# Swapping residues in a nanobody against an anti-sigma factor antagonist

The target was a bacterial anti-sigma factor antagonist: MDIRSAGDVKIPVIIPRVDAHTAKEVEAKLNDLVNGGSKRIVCDFSQNDYISSAGLRVFLQMLKIMQKSGGKIVLCSLKPQVKEVFDMAGFSQLFRIFDTEEDAVKEL

The starting nanobody, numbered sequentially along its chain, was: QVQLVESGGGLVQAGGSLRLSCTASGYIFSELSLAWYRQAPGKERELVAAISSDGMTNYADSVKGRFTISRDNTKNTVSLQMDSLKPEDTAVYYCNALRLSGDRSRVEHFWGQGTQVTVSS

Predicted structure:
């Protein structure tokens, strides 16, 4: 999983398929960002085609961690089919979701 | 147990406006994330608009620019202002509250009974 930077904003590029098998890798990489002191995270979903319930739980855990640390985590560039999963799971009620990475970085 | 009571539905002509309201009780309202969903006959329930506990909003593409979600933490209400209504907006509208629980990031959904919105041409 690639991670870009824009100033102090970290931009993990979410892998195409986040399922029960790959969710642990995504979790490990996101935890490394937080343990490294990152306070502003933009998750780039432009390459993501699929997310399972295990994957959704990883992002819920990250939201909780960031809220406690005073940091911010937002999402961007969700493909329509993934956006529908997020809507029905209630993530649109929990996360800021932006159409583009540029918009997300500006708001942080 | 979170209780949700919707109001404000009804019949309106195309181009008109309605304001839906939902009152929540049984939990700390400021900690809830709220949303409006809708379900038209023969279709699946879909998200219309959402507002997080800190006031951040998201909208379905079909309603952007026409609908506005807001919350009033002093009155424990979430509202949906619906302007420029179209016949395709005809549906039962459901208030939803979401509680994020505990150390184990669990999501609990609570639903209202729904209110009918009918837009005539």
């Amino acid at each position: 999983m690639d991670i870009r930077s824009a100033g102090d904003v970290k931009i993990p590029v979410i892998i195409p398929r986040v399922d029960a098998h790959t969710a642990k890798e995504v979790e490990a990489k996101l935890n490394d960002l937080v343990n490294g002191g990152s306070k502003r995270i933009v998750c780039d979903f432009s390459q993501n085609d699929y997310i399972s319930s295990a994957g959704l739980r990883v992002f819920l855990q990250m939201l909780k961690i960031m809220q406690k640390s005073g940091g911010k985590i937002v999402l961007c560039s969700l493909k329509p089919q993934v956006k529908e999963v997020f809507d029905m799971a209630g993530f649109s009620q929990l996360f800021r979701i932006f159409d583009t990475e540029e918009d997300a970085v500006k708001e942080l | 147990q979170v209780q949700l009571v919707e109001s404000g539905g009804g019949l309106v002509q195309a181009g008109g406006s309605l304001r839906l309201s939902c009152t929540a009780s049984g939990y700390i309202f400021s900690e809830l994330s709220l949303a409006w969903y809708r379900q038209a006959p023969g279709k699946e329930r879909e998200l219309v608009a959402a507002i997080s506990s800190d006031g951040m909003t998201n909208y379905a593409d079909s309603v952007k620019g026409r609908f506005t979600i807001s919350r009033d933490n002093t009155k424990n209400t979430v509202s949906l202002q619906m302007d420029s209504l179209k016949p395709e907006d005809t549906a039962v509208y459901y208030c939803n509250a979401l509680r994020l629980s505990g150390d184990r990031s669990r999501v609990e959904h609570f639903w209202g009974q729904g209110t009918q919105v009918t837009v005539s041409s």

All structures and binding changes here were computed rather than measured, and reflect how a structure prediction model rated each variant's interface.

## Round 1: D103M

The CDR3 swap D103M left predicted binding about the same, so the starting design remained the reference. The binder's Asp103 had formed a salt bridge and a backbone hydrogen bond with target Lys64, whereas methionine only grazed that lysine. Opposite charges can look important in a structure, but this pair apparently contributed little, perhaps because water competes for exposed charges.

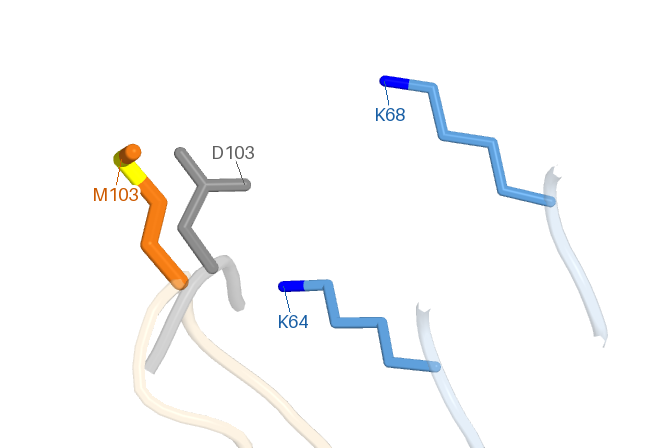
D103M beside target Lys64 and Lys68, with the old side chain in gray, the new one in orange and target residues in blue. Throughout, dashed lines are the polar contacts of just the one model drawn; the text follows the consensus of the predictions, so the two can differ.

## Round 2: S52D+N96D+R104H

Combining S52D in CDR2 with N96D and R104H in CDR3 was predicted to impair binding. In the reference, Asn96 hydrogen-bonded to target Gln93, while Ser52 and Arg104 just brushed target Gln93 and Lys64, respectively. The variant could not be placed reliably on the target, leaving its contacts unknown. All three swaps shifted the binder toward negative charge, but this round could not show which mattered.

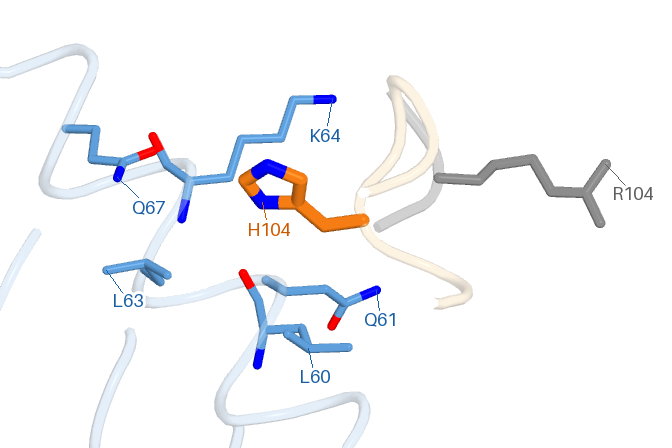
R104H, overlaid on the reference pose, near target Leu60, Gln61, Leu63, Lys64 and Gln67.

## Round 3: L98P

With L98P in CDR3, predicted affinity fell sharply. Leu98 had rested against target Gly90, Gln93 and Leu94, and the proline variant had no dependable binding pose. Proline has less reach than leucine, restricts the backbone and lacks an amide hydrogen, so either lost contact or a distorted loop could have been responsible.

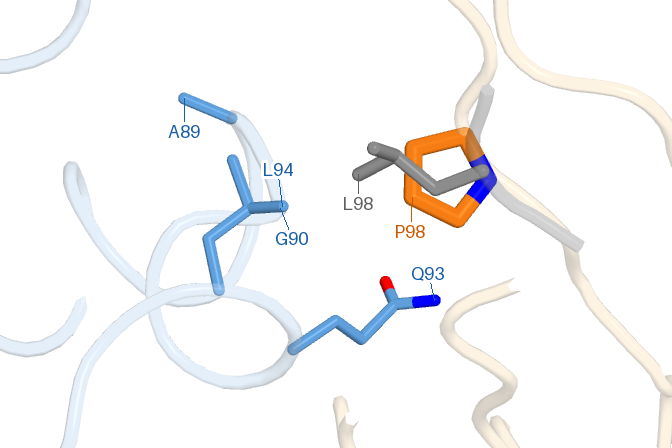
L98P, superimposed on the reference pose, with target Ala89, Gly90, Gln93 and Leu94.

## Round 4: R99A+S105P+H109N

The CDR3 combination R99A+S105P+H109N scored below the reference. Arg99 had made no consistent contact, but Ser105 had lain against target Leu60 and Gln61, and His109 had hydrogen-bonded to the backbone of target Ala89. The shorter asparagine may have failed to reach that backbone. With an uncertain pose and three simultaneous swaps, however, the cause stayed open.

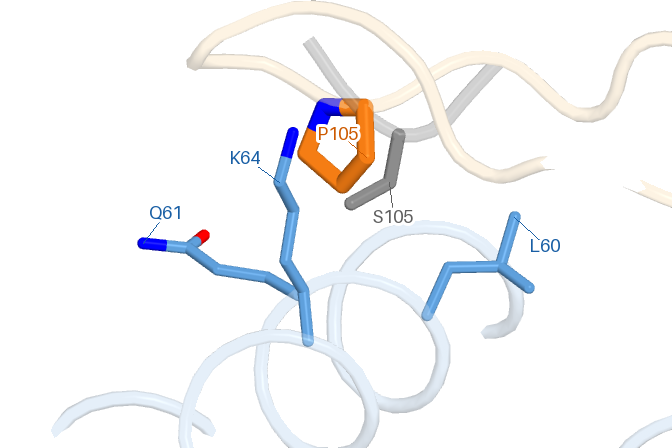
S105P alongside target Leu60, Gln61 and Lys64.

## Round 5: A35S

The nanobody carrying A35S in CDR1 was predicted to bind worse. Ala35 had sat against target Gln93, and no clear binding arrangement emerged with serine. Although serine adds only a hydroxyl, burying that group without a hydrogen-bond partner is costly, which may explain the preference for a plain methyl here.

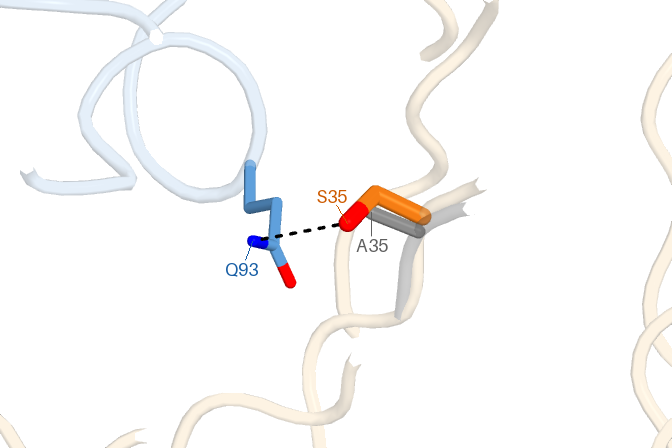
A35S next to target Gln93.

## Round 6: G102E

G102E, in CDR3, made little difference to predicted affinity and was not kept. The backbone of Gly102 had hydrogen-bonded to target Lys64, while glutamate found no lasting contact with the target. As in round 1, a polar link to this lysine seemed dispensable.

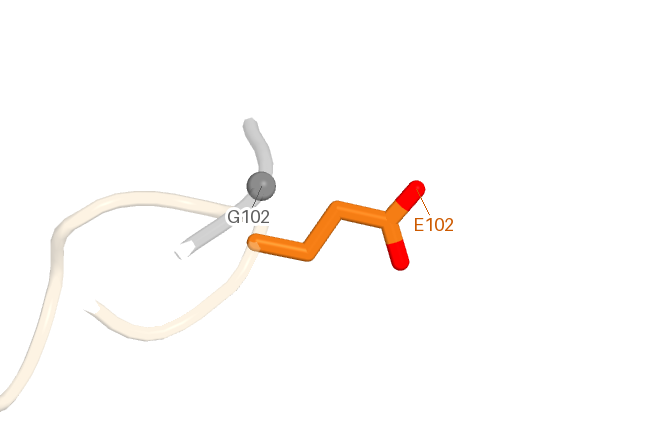
G102E, with no target residue near enough to be drawn.

## Round 7: N58G+D103S+V107I

Predicted binding was far worse for N58G+D103S+V107I. In CDR2, Asn58 had hydrogen-bonded to the target backbone at Ser92 and Phe95. In CDR3, Asp103 had paired with target Lys64, and Val107 had leaned on target Leu60. The new contacts could not be modelled with confidence.

Since Asp103 had already tolerated one replacement, the loss of the Asn58 amide or the extra bulk of isoleucine seemed likelier causes, though neither was tested alone.

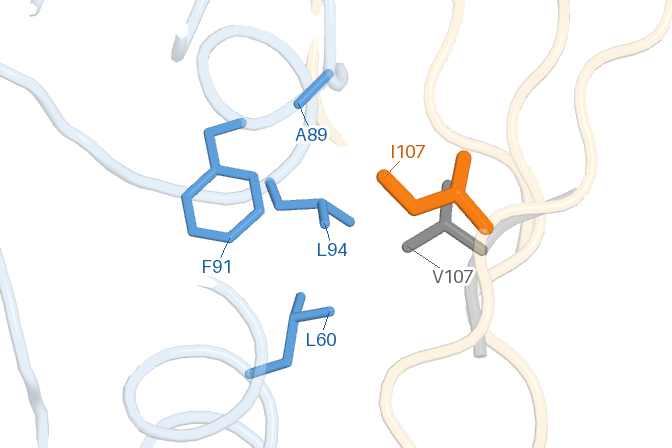
V107I, laid over the reference pose, among target Leu60, Ala89, Phe91 and Leu94.

## Round 8: L98A

L98A scored far below the reference. Alanine removed most of the CDR3 side chain that had met target Gly90, Gln93 and Leu94, and the variant's placement was uncertain. Because alanine lacks proline's backbone restrictions, this suggested that position 98 needed enough side chain to engage the target.

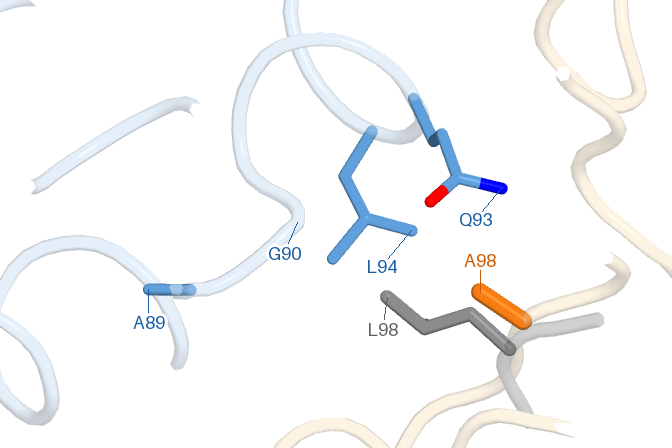
L98A facing target Ala89, Gly90, Gln93 and Leu94.

## Round 9: S33G+L34G+N58Y

Together, S33G and L34G in CDR1 and N58Y in CDR2 were predicted to impair binding severely. Ser33 had nestled against target Gln93 and hydrogen-bonded with it, Leu34 had skimmed the same residue, and Asn58 had held the neighbouring target backbone.

No trustworthy pose emerged. Adjacent glycines might have loosened CDR1, and tyrosine might have been too large to replace asparagine, but these effects could not be separated.

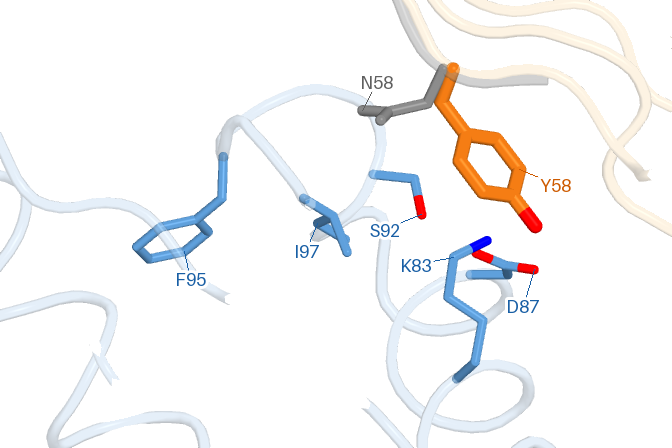
N58Y, placed on the reference pose, with target Lys83, Asp87, Ser92, Phe95 and Ile97.

## Round 10: N96D

On its own, N96D scored about level with the reference, which was still the starting design. Aspartate preserved the hydrogen bond from this CDR3 position to target Gln93, plausibly because both side chains offer an accepting oxygen at a similar distance. The decline in round 2 therefore probably involved S52D or R104H, alone or in combination with the other swaps.

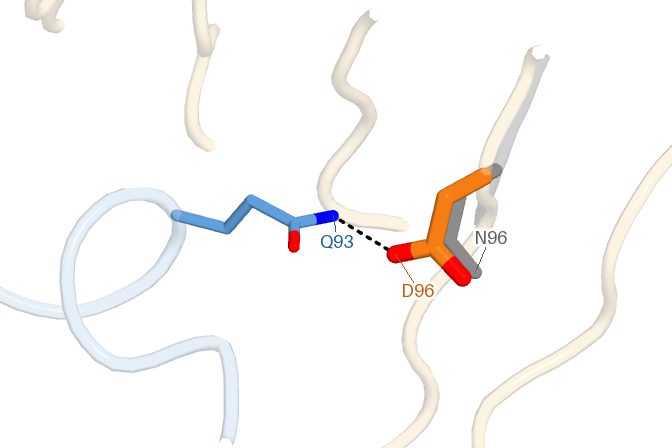
N96D beside target Gln93.

## Round 11: M56F

M56F in CDR2 was predicted to improve binding, and this variant became the reference. Met56 had lain against target Phe95 and Arg96, whereas Phe56 met Arg96 and Phe98. An aromatic ring offers a broad, rigid face that suits both arginine and another ring, which may have made it a closer fit for this target loop.

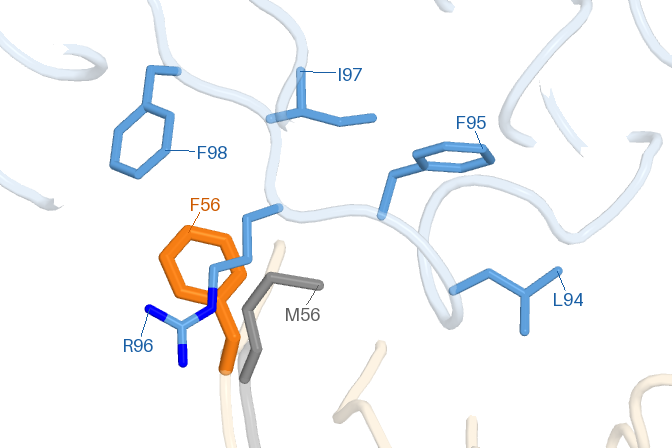
M56F with target Leu94, Phe95, Arg96, Ile97 and Phe98.

## Round 12: F56T

Predicted affinity fell steeply with F56T, so Phe56 stayed. Threonine still touched target Arg96 and even gained a hydrogen bond to it, but lost the contact with target Phe98. Across threonine, methionine and phenylalanine, a large nonpolar surface appeared to be worth more at this position than an added polar bond.

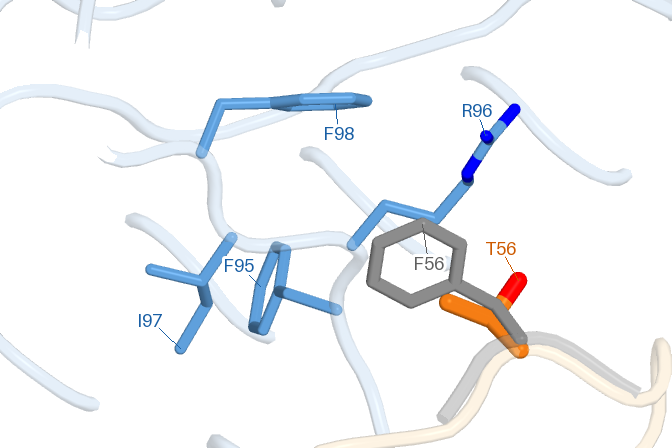
F56T near target Phe95, Arg96, Ile97 and Phe98.

## Round 13: H109Q

The CDR3 swap H109Q scored above the reference and was carried forward with Phe56. His109 had hydrogen-bonded to the backbone of target Ala89, and Gln109 bonded to that of Met88 instead. Glutamine's flexible side chain may have reached this end of the target helix at a more favorable angle. Its extra length might also distinguish it from the asparagine in round 4, although other swaps clouded that comparison.

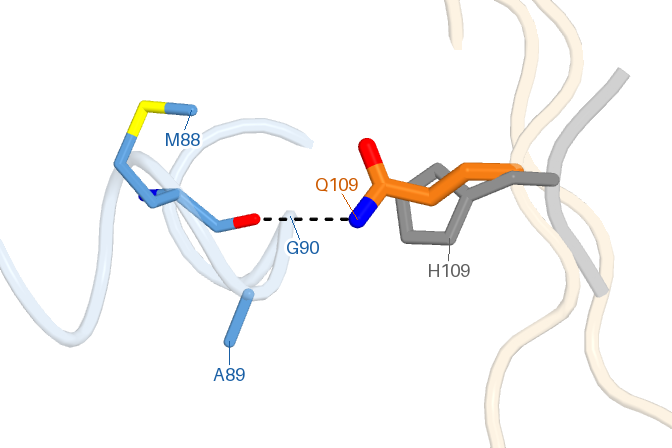
H109Q alongside target Met88, Ala89 and Gly90.

## Round 14: S52T+L98T+S105P

With S52T+L98T+S105P, predicted affinity rose, and all three swaps joined the reference. In CDR2, Thr52 lightly touched target Gln93, Leu94 and Phe95, where serine had brushed only Gln93. In CDR3, Thr98 gave up leucine's contact with target Gly90 but stayed against Gln93 and Leu94, adding a hydrogen bond to Gln93. Ser105 had by this stage only skimmed target Arg57, Leu60 and Gln61, whereas proline settled onto Leu60, Gln61 and Lys64.

Elsewhere, the binder's Val107 gained contacts with target Phe91 and Leu94, while the backbone of its Ser33 lost a hydrogen bond to target Gln93.

Threonine's branched shape and hydroxyl may have supplied what alanine and proline could not at position 98, and Pro105 may have steadied the loop against the target helix. No swap could take sole credit, however, and S105P had also been part of the lower-scoring variant in round 4.

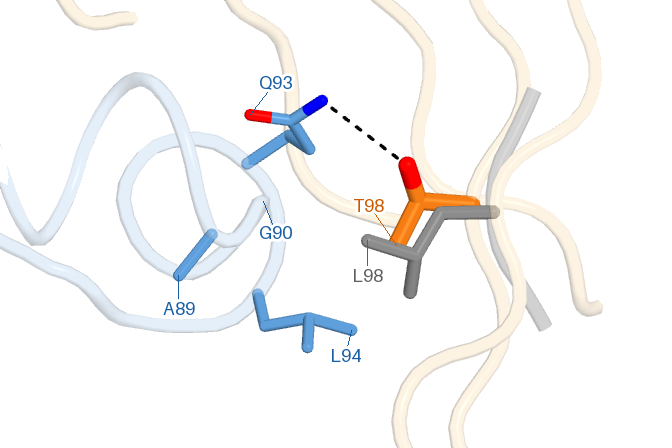
L98T next to target Ala89, Gly90, Gln93 and Leu94.

## Round 15: P105F

The P105F variant was predicted to bind worse, and proline was retained. Phenylalanine met the same target residues, Leu60, Gln61 and Lys64, so the contacts did not explain the drop. Proline's compact shape or its restraint on CDR3 may have mattered more than added bulk.

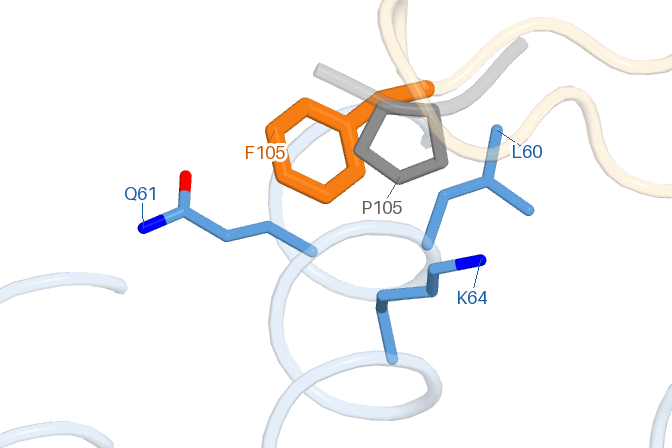
P105F beside target Leu60, Gln61 and Lys64.

## Round 16: R104G

R104G in CDR3 scored far below the reference and was set aside. Arg104 had made only glancing contact with target Gln61, too little to account for such a loss, and the glycine variant had no reliable pose. Glycine may have made the loop too flexible, or arginine's charge may have mattered, a possibility also consistent with R104H in round 2.

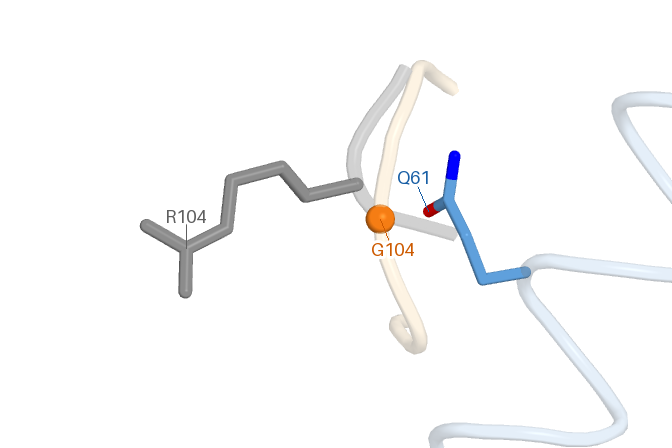
R104G, overlaid on the reference pose, near target Gln61.

## The resulting design

The best design came from round 14, carried S52T+M56F+L98T+S105P+H109Q, and was predicted to bind far better than the starting nanobody.

Its sequence was: QVQLVESGGGLVQAGGSLRLSCTASGYIFSELSLAWYRQAPGKERELVAAITSDGFTNYADSVKGRFTISRDNTKNTVSLQMDSLKPEDTAVYYCNATRLSGDRPRVEQFWGQGTQVTVSS

Its confidently modelled interface also drew on unchanged residues. The binder's Leu100 rested on target Leu60 and Lys64, and salt bridges joined binder Asp54 to target Arg96 and the binder's own framework Lys64 to target Asp99. Framework Glu44 lay close to target Glu84, a possible repulsion that went untested.

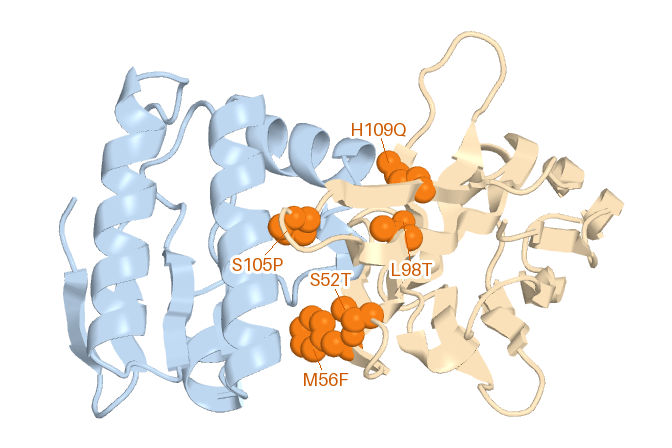
The whole final complex, with the target in pale blue, the binder in pale orange and side chains that differ from the start as orange spheres.

## What this target wants from a binder

The predictions favored a close fit around target Gln93, supplied by the binder's Ser33, Ala35, Tyr37, Ala50, Asn96 and Thr98. Position 35 did better small and nonpolar, and position 96 tolerated either asparagine or aspartate as a hydrogen-bond partner. Position 98 appeared to need a side chain that reached target Gln93 and Leu94, as leucine and threonine did.

Around that center, the clearest predicted gains came from an aromatic ring at binder position 56, against target Arg96 and Phe98, and from glutamine at 109, bonding to the target backbone. The binder's Tyr37 and Asn58 also held target backbone atoms. Compact Pro105 and Val107 covered the area around target Leu60, with the valine extending to Phe91 and Leu94.

The predictions disfavored serine at binder position 35, threonine at 56, alanine or proline at 98, phenylalanine at 105 and glycine at 104, as well as both combinations that replaced Asn58. By contrast, the polar links from position 102 or 103 to target Lys64 could be given up, one position at a time, with little predicted cost.